The target is bacterial peptide methionine sulfoxide reductase MsrA.

Target sequence: MIKTIYLAGGCFWGVQHYFDQFDGILKTIVGYANGKTQNPEYKDVKAGLTGHAETLEIQYDDKTISLSKILDLYFDIIDPVSVNQQGEDIGISYRTGIYYVEKTDLETIQSKYNEIQKKYDSPLAVEVEPMKNFFNAEEYHQKYLDKNPGAYCHIPASKFKKGL

Starting antibody Fv, numbered sequentially along each chain: VH: EVQLVQSGAEVKKPGSSVKVSCKASGGSLNDFAISWVRQAPGQGLEWMGGIMSIFGITNYAQKFQGRVTITADESTSTAYMELSSLRSEDTAVYYCARGLDERYYGVFSWGQGTLVTVSS VL: NFMLTQPHSVSESPGKTVTISCTRSSGDIKYQRIYWYQQRPGSAPTTVIYRNNERPSGVPDRFSGSIDSSSNSASLTISGLKTEDEADYYCQSYDGILQIGVFGGGTKLTVL

Structure prediction before any mutation:
């Protein structure tokens, strides 16, 4: 079955590039999720004026890769206790979050969340919410690191070329 | 290879404004963040502000907020820095500088500098 | 926001190694991209190190950059010191809160 999940993990250039490497990930789109305005543009999202998070839409085949595995991969690349910051990127648009479409996914998400929480003394800063809105980012942002292979990526190089 | 060429030296009176140009050749202003950096005589480098022209984003150091305006004209590949309400302590060499990429202000290459002298 | 602190001056003999420090007052330096600029008298600055430890084309490999998380500092190291290395050196980092560039105060390198 083809399913969809939305993951906010800081700058979406790196998050997209990371998830595009795994079998079972069928399609990814970067965009702006769970904000207060319509049709947000990058500059206003980055300025914190719209309330949106930089987010990756993931369509996956649940027979090839499970949601639980996708969440393992997600938590491997974020600092889950960092509030509104990942690496050098600071602001509400760089917050972490798991935004679900189907309520039946929430049990898996919460189980993974509780598992990760045991590893940290501070509360996790990863929000878990239903998907409220998602707007595609400008074409400039789509597959950015594929189009710009020498560009900076905050995700360590050791995290790439790992099929699971 | 991108080269940054700035407008010539200027002599200004206190209370006036100056607008320094910075033309990029060999590339597009949309490919790099542009910074404006000044250096008063015998002093260090001071970051004034910058522009990420592809996104229409400008950022200013707090010290210059309200006096500095940074713009870009994509059709001429030229960035501008305008500093208003000039004082004698604004006498400095003003540099434009470009980054490696379009969204971080770390400097990869520098313009030749523009001396602005403010005297009464 | 934060400050970058450099020594006011350093000196060393030709052929020796010198290290110029750049200490960040707050925030973890390991998450930062540090740049180093050389400025000879009467000239515009030039970039000698970008993104912590990378060299632009044409910069000799005797110039190197490093990060030390325990002291929250970056370092520019110049080995095999030459008289033409006599210049002012500036570090720079990005302030992600204010979205601005921040320079260190500069270090005058004298080659004796």
């Amino acid at each position: 079955m083809i399913k969809t999940i939305y993951l906010a993990g800081g700058c979406f250039w790196g998050v997209q590039h990371y998830f595009d490497q795994f079998d079972g990930i069928l399609k990814t789109i970067v965009g702006y999720a769970n904000g207060k305005t319509q049709n947000p543009e990058y500059k206003d999202v980055k300025a914190g004026l719209t309330g949106h998070a930089e987010t990756l839409e993931i369509q996956y085949d649940d027979k090839t890769i499970s949601l639980s595995k996708i969440l393992d991969l997600y938590f491997d690349i974020i600092d889950p206790v960092s509030v509104n910051q990942q690496g050098e990127d600071i602001g509400i648009s760089y917050r972490t979050g798991i935004y679900y479409v189907e309520k039946t996914d929430l049990e898996t998400i919460q189980s993974k969340y509780n598992e990760i929480q045991k590893k940290y003394d501070s509360p996790l800063a990863v929000e878990v919410e239903p998907m409220k809105n998602f707007f595609n980012a400008e074409e400039y942002h789509q597959k950015y690191l594929d189009k710009n292979p020498g560009a900076y990526c905050h995700i360590p190089a050791s995290k790439f070329k790992k099929g699971l | 290879e991108v080269q940054l060429v700035q407008s010539g030296a200027e002599v200004k009176k206190p209370g006036s404004s100056v607008k320094v140009s910075c033309k990029a050749s060999g590339g597009s202003l949309n490919d790099f963040a542009i910074s404006w950096v000044r250096q008063a005589p015998g002093q260090g480098l001071e970051w004034m502000g910058g522009i990420m022209s592809i996104f229409g984003i400008t950022n200013y150091a707090q010290k210059f907020q309200g006096r500095v305006t940074i713009t870009a004209d994509e059709s001429t590949s030229t960035a501008y820095m305008e500093l208003s309400s000039l004082r004698s302590e604004d006498t400095a060499v003003y540099y434009c500088a470009r980054g490696l990429d379009e969204r971080y202000y770390g400097v990869f290459s520098w313009g030749q500098g523009t001396l602005v002298t403010v005297s009464s | 926001n934060f400050m970058l602190t450099q020594p006011h001056s350093v000196s060393e003999s030709p052929g020796k190694t010198v290290t110029i420090s750049c200490t960040r007052s707050s925030g973890d330096i390991k998450y930062q991209r540090i740049y180093w600029y050389q400025q000879r008298p009467g000239s515009a600055p030039t970039t000698v190190i970008y993104r912590n430890n990378e060299r632009p084309s044409g910069v000799p490999d005797r110039f190197s950059g490093s990060i030390d998380s325990s002291s929250n500092s970056a370092s520019l190291t110049i080995s095999g010191l030459k008289t033409e290395d006599e210049a002012d050196y500036y570090c720079q980092s990005y302030d992600g809160i204010l979205q601005i560039g921040v320079f260190g105060g500069g270090t005058k390198l004298t080659v004796l």

All structures and binding changes described here were computed, not measured.

## Trial 1

VH I57L + VL R51Y altered CDR-H2 and CDR-L2 of the starting design, whose contacts were unknown because it could not be placed reliably on MsrA. The result was a predicted loss. The variant's placement was also uncertain, leaving no structural explanation.

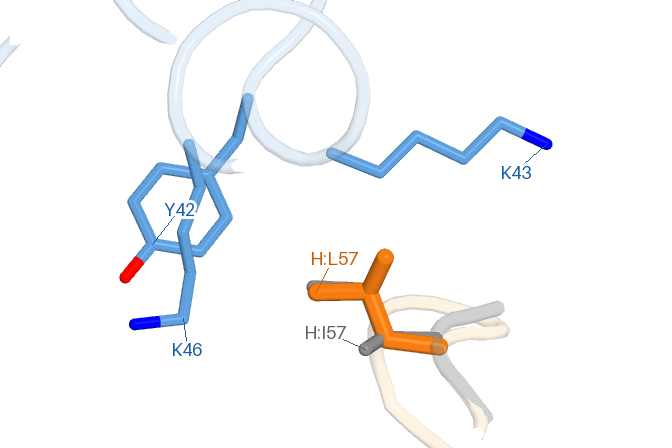
VH I57L with target Y42, K43 and K46, showing the old side chain in gray, the new in orange and the target in blue. Throughout, dashed lines are the polar contacts of just the one model drawn; only those that persist from model to model count as bonds in the text.

## Trial 2

VH I57A + VL Y31M shortened one side chain and removed an aromatic ring, neither with known partners. By the model, this variant was less likely to bind than the start. No dependable structure showed why.

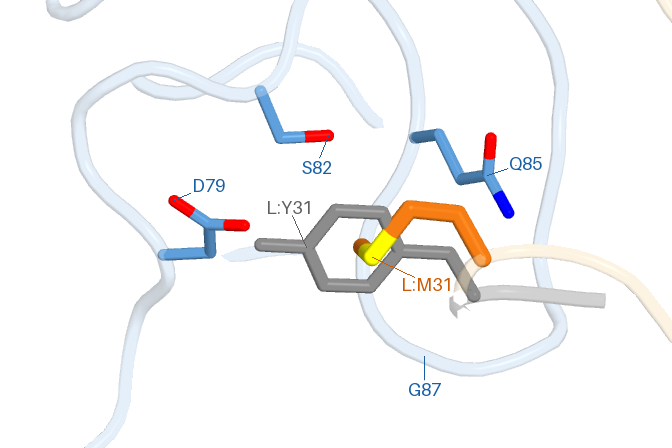
VL Y31M with target D79, S82, Q85 and G87, the old binder overlaid on the new pose.

## Trial 3

VH I57V+R103W trimmed CDR-H2 and replaced a CDR-H3 charge with a large ring, again without known contacts. A predicted loss followed, and the binding mode remained unresolved.

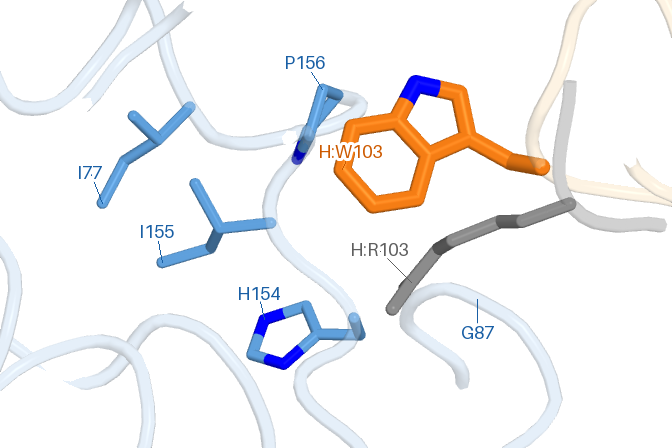
VH R103W with target I77, G87, H154, I155 and P156, the old binder overlaid on the new pose.

## Trial 4

VH F55Q+I57V + VL R33K changed three residues whose partners were undefined. The model rated the variant less likely to bind, so the start was kept. Every variant so far had altered VH I57, but never alone, so the blame could not be assigned to it.

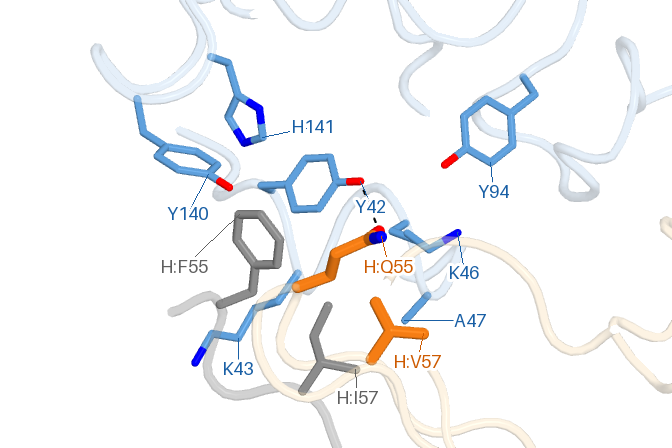
VH F55Q+I57V with target residues including Y42, K43, Y140 and H141.

## Trial 5

VH E102M + VL R33L replaced two charged residues of uncertain placement with hydrophobic ones. A large predicted gain made this the best design so far.

The complex was now well defined. VL L33 lay against target E88 and Y152 and hydrogen-bonded to E88 through its backbone, while VH M102 only grazed target Y140. Nonpolar side chains probably suited these aromatic surroundings better, though neither substitution was isolated.

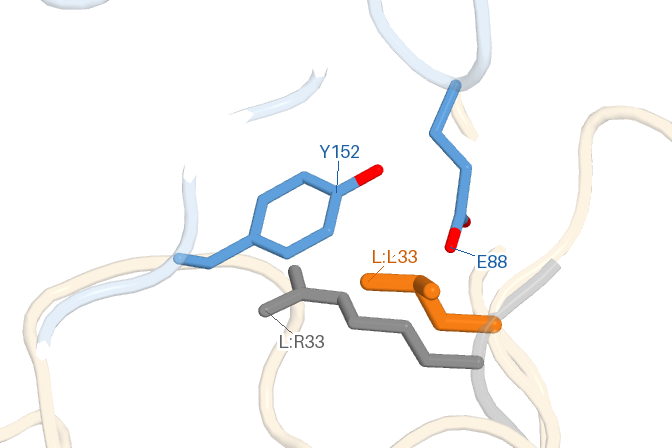
VL R33L with target E88 and Y152.

## Trial 6

VH M102V shortened the residue that had grazed target Y140. The variant was more likely to bind, by the model, and was carried forward.

VH V102 and VH F55 both gained packing against target W13, while VH Y104 lost its packing on target D89. The compact, branched valine may have fitted beside the tryptophan better than flexible methionine.

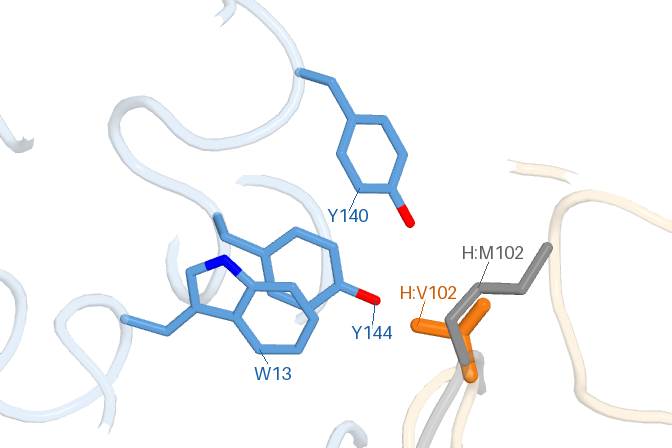
VH M102V with target W13, Y140 and Y144.

## Trial 7

VL Q32N+G96M changed two residues that lightly touched target E88, with the glycine also brushing target I90. The predicted loss was large.

VL N32 made a backbone hydrogen bond to target E88, and VL M96 packed against target E88 and I90. However, VL Y31 lost target D79 and G87, and VH F55 lost target W13. Bulk in place of glycine may have displaced the neighboring loops.

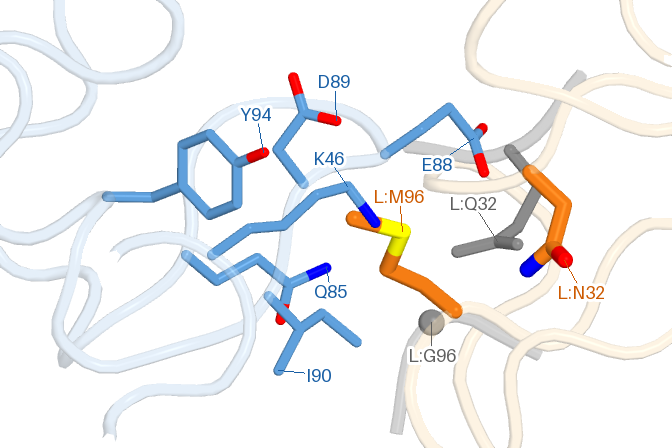
VL Q32N+G96M with target residues including E88, D89 and I90.

## Trial 8

VH Y104F + VL I97V altered a tyrosine that hydrogen-bonded to target D89 and lay against E88 and Y152, and an isoleucine resting on target I90. By the model, binding became far less likely.

VH F104 kept the ring contacts but lacked the hydroxyl for the hydrogen bond, and VL V97 scarcely reached target I90. Packing of VH F55 on target W13 and VL Y94 on target E88 also disappeared. The missing hydroxyl was a plausible cause, though not tested alone.

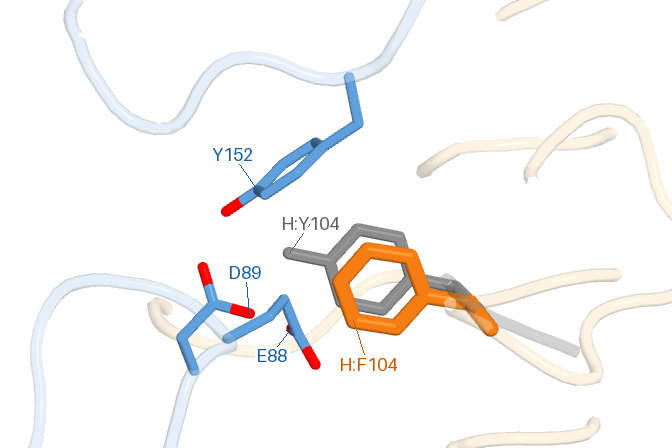
VH Y104F with target E88, D89 and Y152.

## Trial 9

VL Q99D put a negative charge where glutamine had made marginal contact with target K46. Predicted binding was essentially unchanged, and the trial 6 design was kept.

VL D99 formed a salt bridge with that lysine, while VH R103 exchanged packing on target C11 for a hydrogen bond to target Y94. The cost of stripping water from the charges may have offset their attraction.

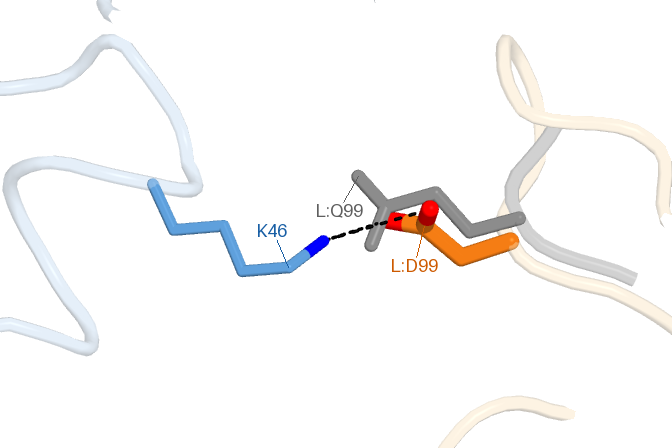
VL Q99D with target K46.

## Trial 10

VL Y31T+R51Y+Y94L changed three contacting residues. VL Y31 had hydrogen-bonded to target D79 and the E88 backbone and covered G87, VL R51 had rested on target Y152, and VL Y94 on target E88. A large predicted loss resulted.

VL Y51 still met target Y152, but VL T31 made only glancing contacts and VL L94 no persistent ones. VH F55 also left target W13. The smaller side chains probably could not replace the two tyrosine rings around target G87 and E88.

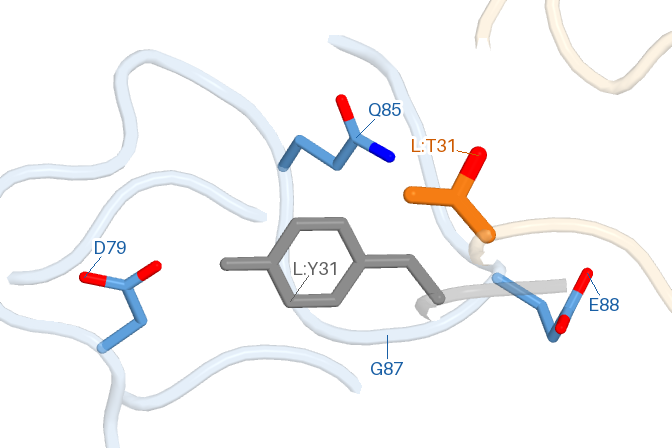
VL Y31T with target D79, Q85, G87 and E88.

## Trial 11

VH N30M + VL L33P replaced an asparagine that skimmed target Y140 and the leucine that contacted target E88 and Y152. The model judged the variant far less likely to bind than the best design so far.

VH M30 found no steady partner. VL P33 still touched target E88 but lost the backbone hydrogen bond, which proline cannot donate, and the packing on target Y152. VH D101 also lost its bond to that tyrosine's backbone, suggesting that proline disturbed the fit around it.

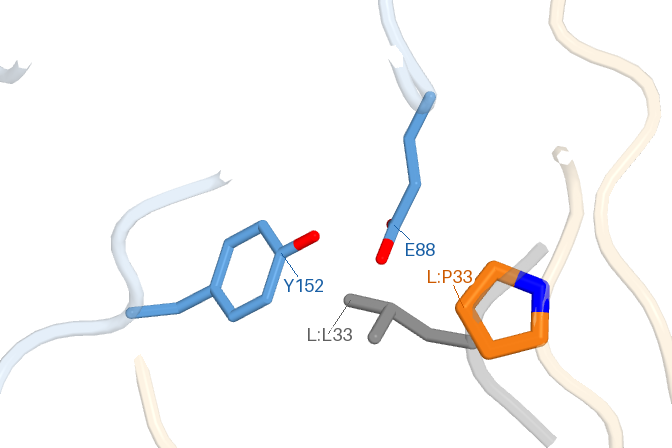
VL L33P with target E88 and Y152.

## Trial 12

VL Q32G+I97A+Q99D changed residues that had, respectively, brushed target E88, packed against I90 and grazed K46. The combination gave a predicted gain and became the best design so far.

VL A97 kept contact with target I90, and VL D99 paired with target K46. VL R24 gained a salt bridge to target E88 as VL L33 let go of that glutamate. Since VL Q99D alone had been neutral, the smaller residues probably contributed, perhaps by letting CDR-L1 settle differently.

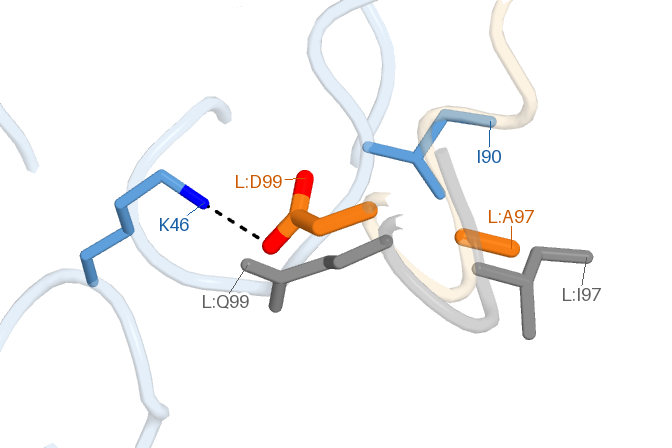
VL I97A+Q99D with target K46 and I90.

## Trial 13

VL A97L enlarged the side chain lying against target I90. The model found binding about equally likely, so alanine stayed. Leucine made the same contact, suggesting that extra bulk here added little.

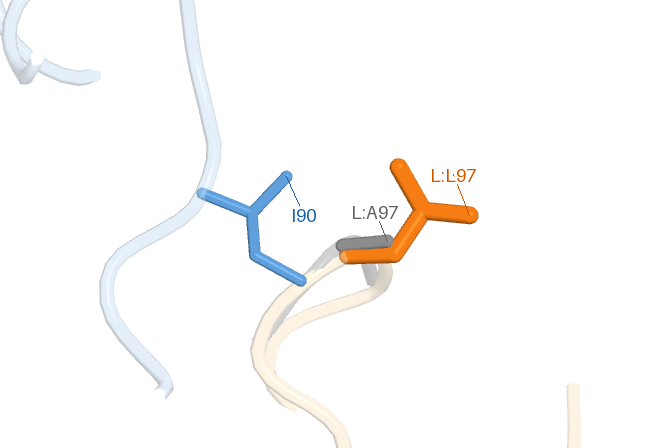
VL A97L with target I90.

## Trial 14

VL G32F+L33D replaced the glycine at the edge of target E88 and the leucine on target Y152. This brought a large predicted loss.

VL F32 packed against target E88, while VL D33 bonded to it through the backbone and still touched target Y152. Yet VL R24 and G96 both lost their bonds to that glutamate. An acid beside an acidic target loop, a bulky ring in place of glycine, or both may have been responsible.

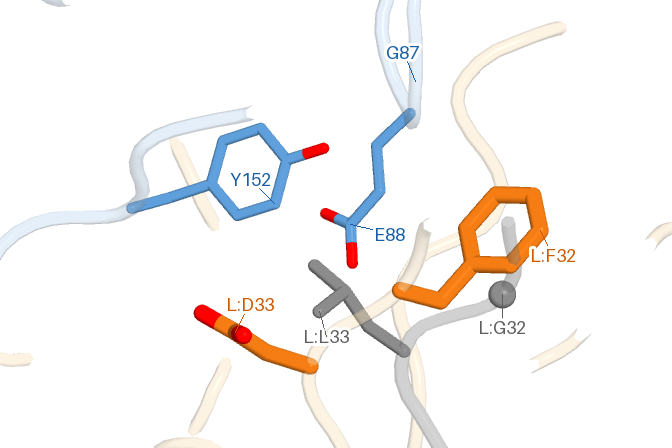
VL G32F+L33D with target G87, E88 and Y152.

## Trial 15

VH R103W removed an arginine that formed a salt bridge with target D89 and a hydrogen bond with target Y94, despite lying near the positive target K46. The variant was far less likely to bind, by the model.

Tryptophan packed against the lysine but made neither polar bond, and VL A97 lost target I90. Arginine's bonds apparently mattered more than relief from the charge repulsion.

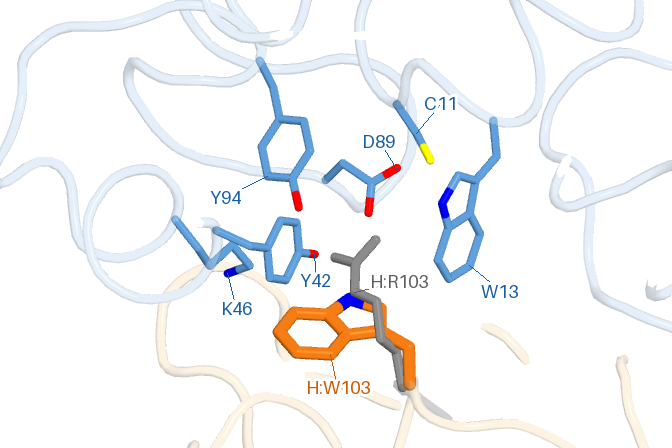
VH R103W with target residues including K46, D89 and Y94.

## The resulting design

The best design overall came from trial 12 and differed from the start by VH E102V + VL Q32G+R33L+I97A+Q99D. It had a confidently modelled interface and a large predicted gain over the start.

Final sequence: VH: EVQLVQSGAEVKKPGSSVKVSCKASGGSLNDFAISWVRQAPGQGLEWMGGIMSIFGITNYAQKFQGRVTITADESTSTAYMELSSLRSEDTAVYYCARGLDVRYYGVFSWGQGTLVTVSS VL: NFMLTQPHSVSESPGKTVTISCTRSSGDIKYGLIYWYQQRPGSAPTTVIYRNNERPSGVPDRFSGSIDSSSNSASLTISGLKTEDEADYYCQSYDGALDIGVFGGGTKLTVL

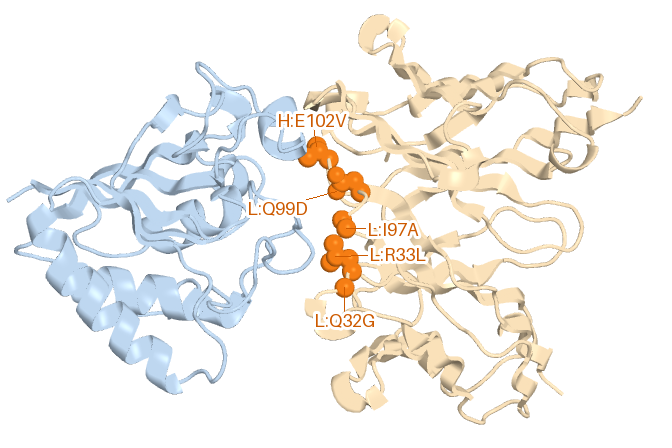
The final complex, with the target pale blue, the binder pale orange and side chains that differ from the start as orange spheres.

## What MsrA wants from a binder

The predictions favored polar partners for the target's acidic E88 and D89. Arginine at VH 103, bonding to target D89 and Y94, had the most direct support. The VH Y104 hydroxyl also engaged target D89, while VL R24, VL Y94 and the VL G96 backbone held target E88, and VL Y31 covered target G87.

Against the target's aromatic residues, they favored compact valine at VH 102 on W13 and leucine at VL 33 on Y152, the latter flanked by VH D101 and VL R51. The VH F55 ring spanned target W13, Y42, Y140 and H141. Alanine or leucine served at VL 97, and aspartate at VL 99 offered no predicted gain alone.

The predictions argued against tryptophan at VH 103. On the weaker evidence of combined substitutions, they also disfavored charge or proline at VL 33, large hydrophobic residues at VL 32 or 96, and removal of the binder's contacting tyrosines. New local contacts often accompanied a predicted loss when established ones elsewhere gave way.